# Fitting a nanobody to ribosomal protein S17

The starting design is a 113-residue nanobody that rests all three of its binding loops, the CDRs, against strands and loops of ribosomal protein S17 from Acrasis kona. No experiment stands behind the structures or binding outcomes here; all are predictions.

The target, possibly one domain of the protein: MTNQRTSLIGRTLNILYKNYRGVVEKRRITIMSTFEGKTEYHPTHQQFIKAHYHERNDTRDFAVDDIIQFEFEEE

The starting nanobody: QVQLVESGGGLVQPGRSLRLSCAASGYTITNSYLAWYRQAPGKQRELVASILLLTKITYADSVKGRFTISRDNGKNTVYLQMNSLKPEDTAVYYCNVNDRDYWGQGTQVTVSS

Numbering runs sequentially along each chain, without an antibody scheme. The binder's Y33 in CDR1 and L52 and L53 in CDR2 cover a hydrophobic patch formed by target L8, I49, F70 and F72. CDR3 supplies charge, with D99, R100 and D101 forming salt bridges among target R5, R11 and E74. Each round mutates the best design so far.

## The outer loops and the hydrophobic patch

Round 1 pairs Y27N with R100K, and the predicted association with the target hardly changes. In CDR1, N27 still touches target T6 but hydrogen-bonds to target N3 instead of the T6 backbone. In CDR3, K100 loses the salt bridge to target E74. Other contacts come and go, perhaps cancelling out, and neither mutation is kept.

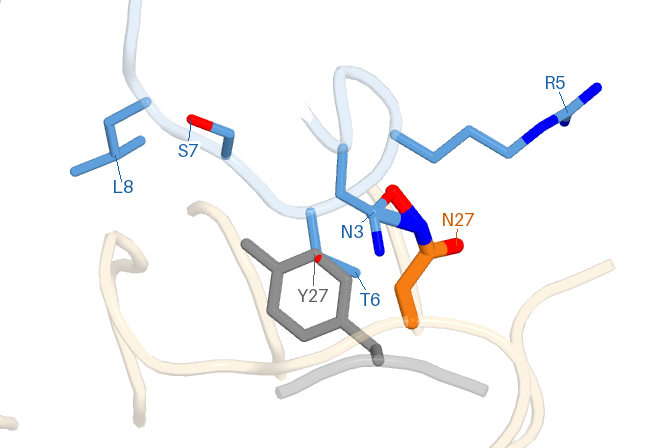
Y27N near target N3 and T6, with the old side chain gray, the new one orange and target residues blue. Here and below, any dashes link polar atoms that lie close in one sampled model; some don't hold up in repeat predictions, and the text doesn't count them.

Think of round 2, S32R with L52Y, as a large downgrade to predicted binding. Originally, S32 only grazes target L8 while L52 lies against target F70. With both enlarged, the binder has no reliable placement. Crowding is plausible, though neither mutation can be singled out.

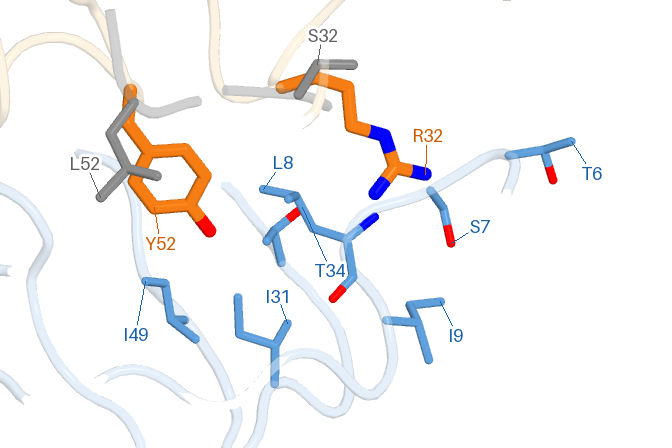
S32R and L52Y laid onto the earlier design's pose, near target L8, T34 and I49.

Round 3 brings Y33A, and its computed effect is unfavorable for binding. The tyrosine ring spans target L8, F70 and F72, a reach that alanine's methyl group cannot match. The variant's position is uncertain, but lost hydrophobic cover is the likely cost.

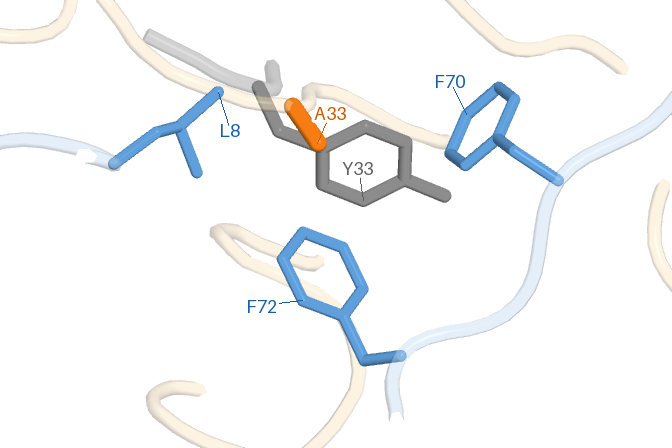
Y33A beside target L8, F70 and F72.

With L52I in round 4, predicted affinity falls. Isoleucine is just as greasy as leucine but branches closer to the backbone. No dependable pose emerges, which suggests that fitting against target F70 takes a particular shape as well as hydrophobicity.

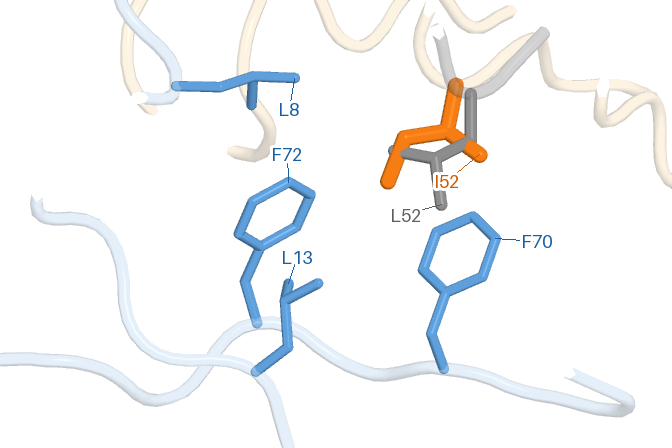
L52I beside target L8, L13, F70 and F72.

Per the model, round 5's L52N probably impairs recognition of the target severely. Asparagine is roughly leucine's size, but it offers a polar amide where hydrocarbon met target F70. The binding geometry is unresolved; burying an amide without hydrogen-bond partners may be the problem.

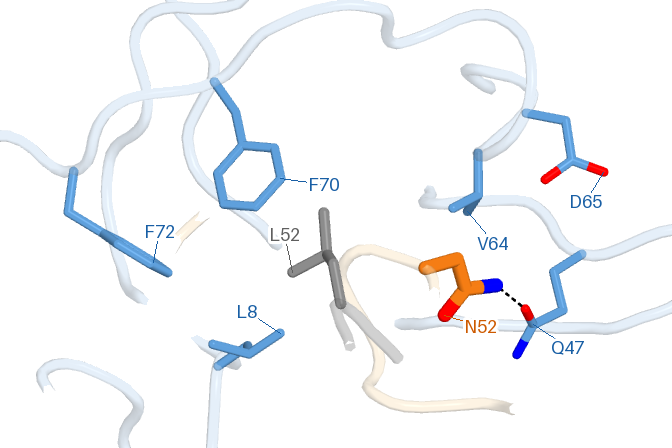
L52N with target L8, V64 and F70 nearby.

According to the prediction, L53N in round 6 makes the binder much worse at holding the target. This neighboring leucine nestles among target L8, T34 and I49. The variant cannot be placed with confidence, consistent with another site that prefers a nonpolar side chain.

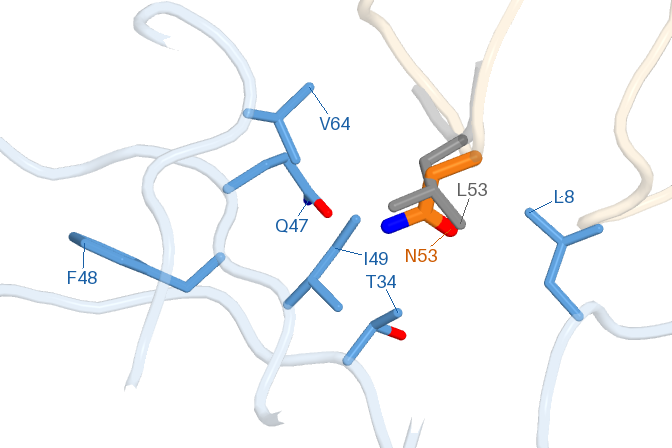
L53N among target L8, T34 and I49.

## Along the target's N-terminal loop

Round 7 tries Y27H, which leaves the predicted association about where it was. Histidine reproduces tyrosine's packing against target T6 and its hydrogen bond to that residue's backbone. A smaller polar ring appears to do the same job, and the starting design stays.

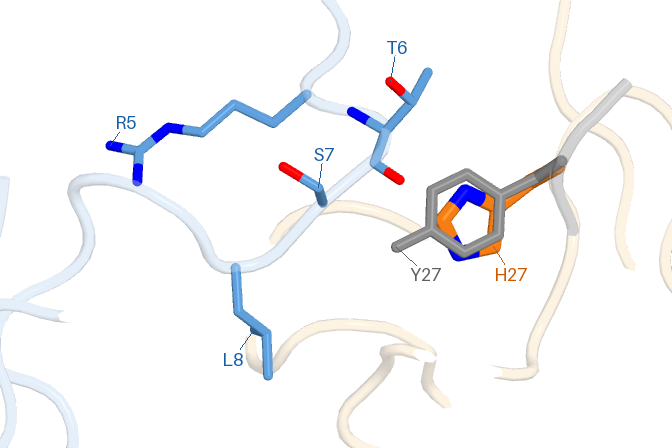
Y27H alongside target R5, T6, S7 and L8.

Round 8's N98Q amounts to a downgrade in modelled binding. This CDR3 residue keeps its backbone hydrogen bond to target R11, but the longer side chain leaves target L8 to touch S7 and bond to its backbone. Binder Y27 also loses its bond to target T6. The new contacts apparently fail to repay those losses.

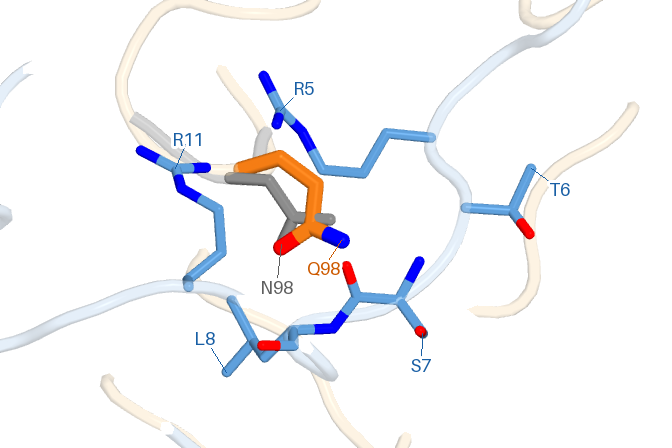
N98Q near target S7, L8 and R11.

## CDR2 against the target's strands

Round 9 introduces S50I, with an unfavorable predicted effect on binding. The small serine only brushes target F70, and isoleucine might seem a way to extend the hydrophobic contact. Yet the variant finds no convincing pose, so there may be too little room for a branched side chain.

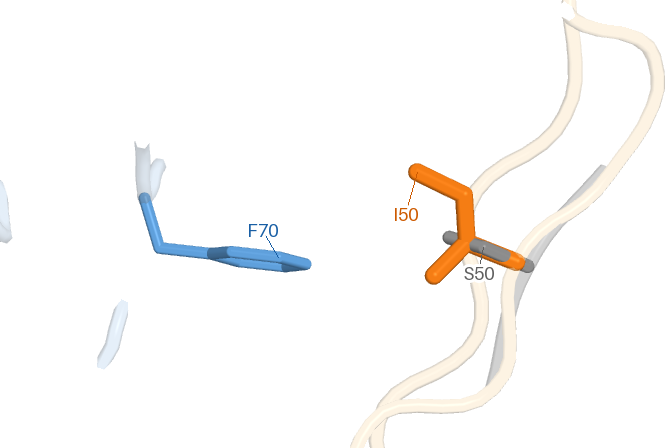
S50I next to target F70.

With L52R in round 10, expected affinity drops sharply. The leucine against target F70 becomes a long, charged residue, and the binder's placement turns uncertain. Charge is costly to remove from water, which probably makes arginine a poor match for this patch.

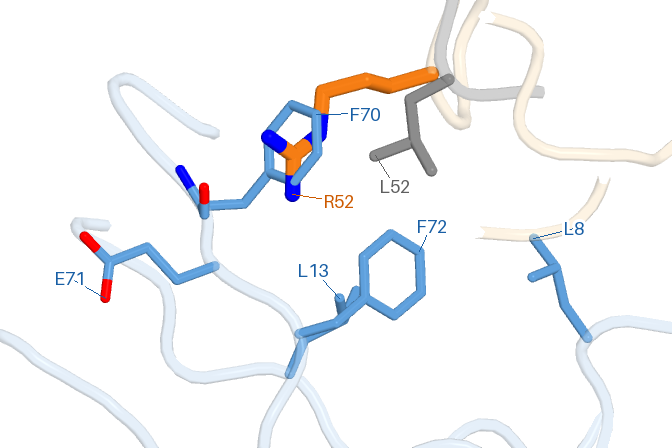
L52R laid onto the earlier design's pose, near target L8, F70 and E71.

Round 11 combines L52A and Y102E, which the model says probably impair recognition badly. Alanine trims away most of the side chain that meets target F70. Glutamate replaces a CDR3 tyrosine that leans on target R5 and bonds to its backbone. An acid could in principle pair with that arginine, but no trustworthy pose supports this, and the two effects cannot be separated.

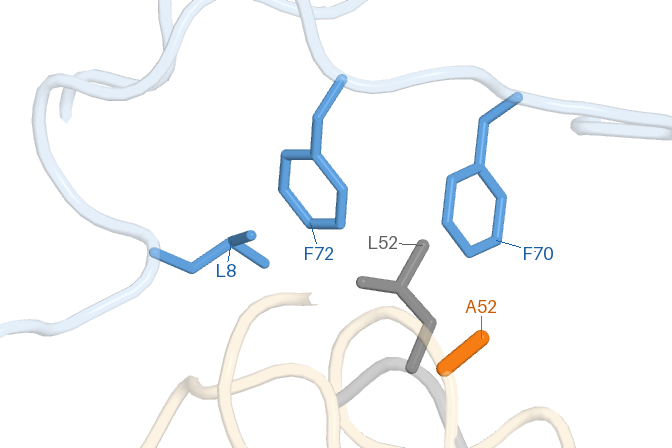
L52A facing target L8, F70 and F72.

K56G, in round 12, is predicted to make the binder worse at holding the target. Lysine donates a hydrogen bond to the backbone of target I67, whereas glycine merely skims target V64. Links from binder N31 to target T34 and binder D101 to target R5 also vanish. Removing the side chain seems to release an anchor.

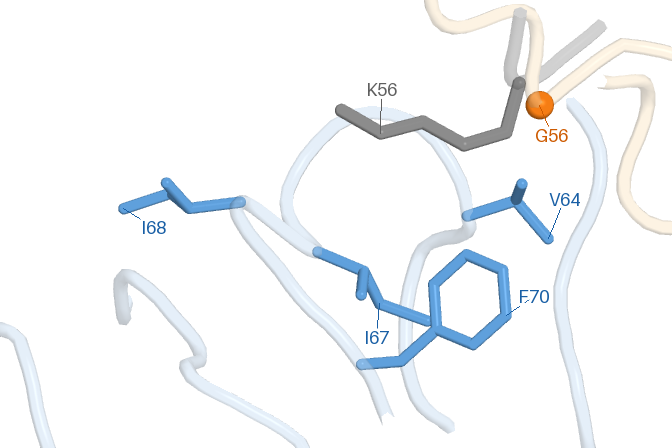
K56G near target V64, I67 and I68.

In round 13, L53T weakens the predicted association. Threonine is shorter and more polar than leucine, so it probably fills the space among target L8, T34 and I49 less well, although the variant's pose is too uncertain to show this.

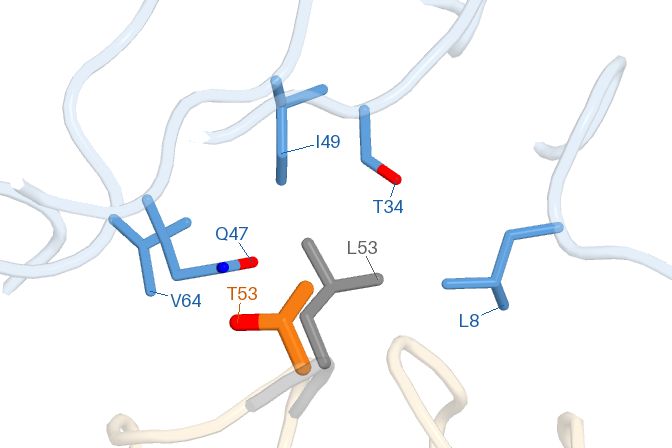
L53T among target L8, T34, Q47 and I49.

## The charges of CDR3

Think of round 14's D101N as an upgrade to predicted binding. Aspartate forms salt bridges with target R5 and R11, while the neutral asparagine makes only glancing contact with target E75. Binder Y27 and N31 also lose hydrogen bonds, and R100 loses its bridge to target E74. These contacts do not explain the gain, though an amide may be cheaper to pull out of water. D101N is carried forward.

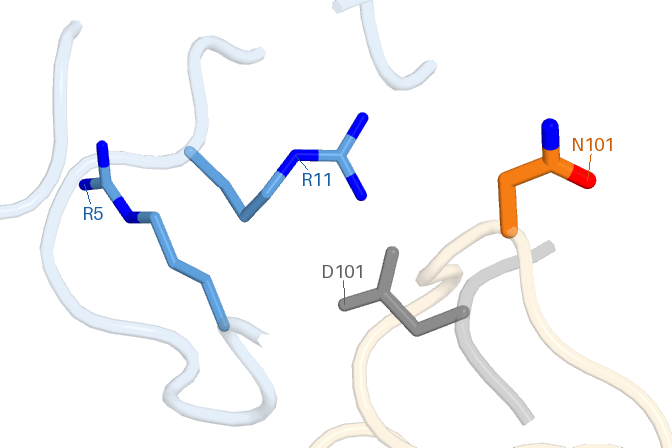
D101N beside target R5 and R11.

Round 15 adds N98D, and the computed effect is unfavorable for binding. In the best design so far, N98 touches target S7 and L8 and bonds to the backbone of T6. Aspartate retains only its own backbone bond to target R11, although binder R100 regains target E74. Together with N98Q, this suggests that both asparagine's length and its hydrogen-bond donor matter.

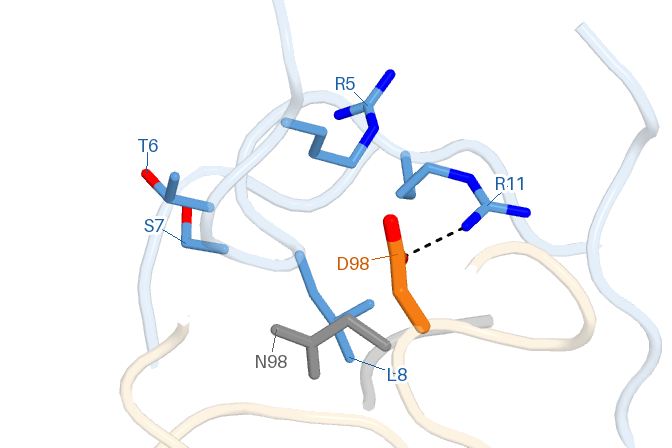
N98D near target T6, S7, L8 and R11.

## The flanks of CDR2 and CDR1

With K56R and T58D together in round 16, predicted affinity rises. Like lysine, R56 lies against target V64 and F70, but it extends the hydrogen bonding from the backbone of I67 to those of V64 and I68. Binder position 58 only grazes target F70 before and after. Arginine's broad, donor-rich tip is a plausible explanation, but neither mutation is tested alone. Both are kept.

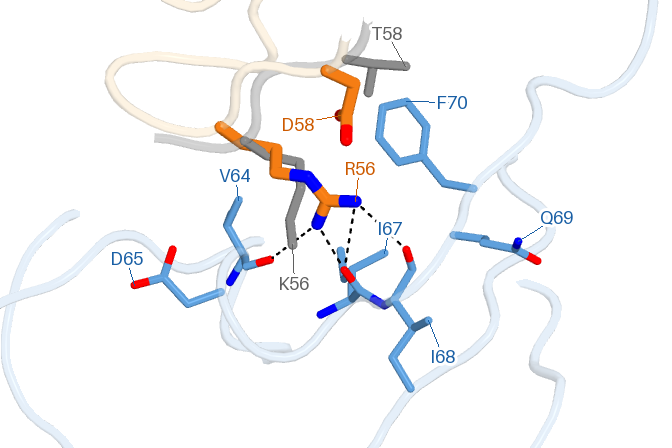
K56R and T58D alongside target V64, I67, I68 and F70.

Per the model, G26Y in round 17 probably enhances recognition of the target. Neither glycine nor tyrosine makes a lasting target contact from this CDR1 position, so the contacts offer no explanation. Replacing a flexible glycine might restrain the loop. The mutation joins the best design so far.

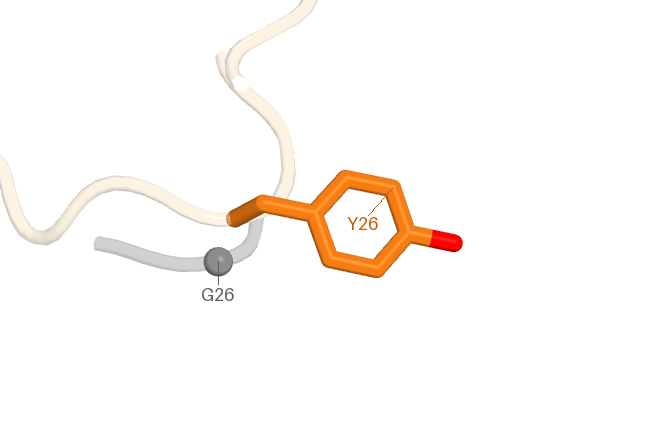
G26Y, with no target residue close enough to draw.

## Around target L8 and F70

Round 18 pairs L53I with R100S, and the prediction makes the binder far worse at holding the target. I53 keeps target T34, Q47 and I49 but lets go of L8. S100 gives up arginine's packing against target R11 and its salt bridge, by now with target E75. Either loss could matter, and a new contact between binder L52 and target V64 evidently does not compensate.

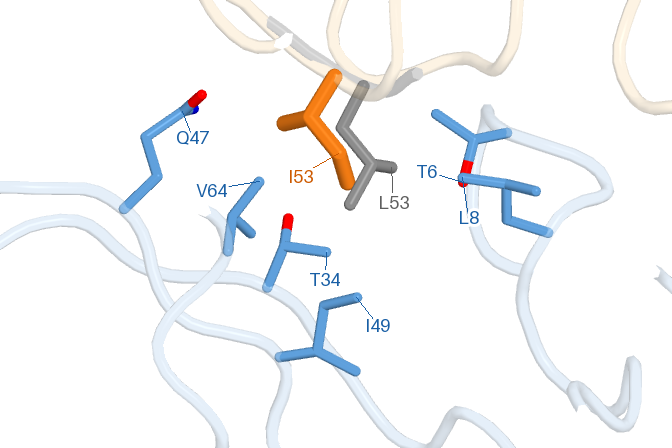
L53I among target L8, T34, Q47 and I49.

In round 19, L52F and D58R weaken the predicted association relative to the best design so far. F52 reaches beyond target F70 to L8, L13 and I49. R58 rests on target F70, bonds to its backbone and forms a salt bridge with target E71. The richer contacts do not account for the decline; strain from fitting larger side chains is one possibility.

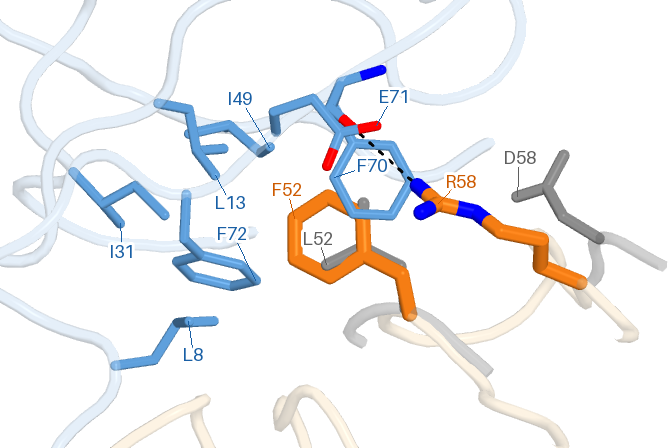
L52F and D58R near target L8, L13, I49, F70 and E71.

## What this target wants from a binder

The best design overall comes from round 17 and carries G26Y, K56R, T58D and D101N. Its predicted binding is far better than the starting design's, and its interface is modelled with confidence.

Its sequence: QVQLVESGGGLVQPGRSLRLSCAASYYTITNSYLAWYRQAPGKQRELVASILLLTRIDYADSVKGRFTISRDNGKNTVYLQMNSLKPEDTAVYYCNVNDRNYWGQGTQVTVSS

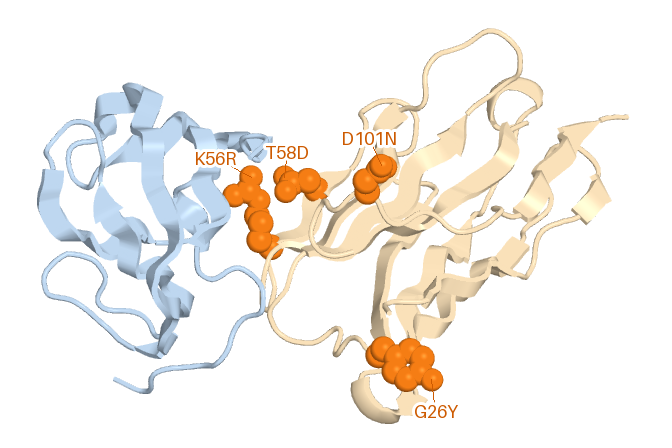
The final complex, with the target pale blue, the binder pale orange and the side chains that differ from the start as orange spheres.

The predictions favor a closely fitted hydrophobic center: an aromatic ring at binder position 33 over target L8, F70 and F72, leucine at 52 against target F70, and leucine at 53 among target L8, T34, Q47 and I49. Every variant that replaces either leucine fares worse, whether the change comes alone or in a pair.

Around that center, they favor a long hydrogen-bond donor at binder position 56 to reach the backbone of target V64, I67 and I68, with arginine accompanied by D58 doing best. In CDR3 they prefer asparagine at 98 and 101, while D99 bridges to target R11. In CDR1, position 27 tolerates some change, and tyrosine is preferred to glycine at 26.

They disfavor polar or differently branched replacements for the central leucines, a bulky isoleucine at 50, and stripping the side chain from 33 or 56. They also caution against judging by contacts alone: here a design can lose salt bridges and improve in predicted binding, or gain contacts and decline.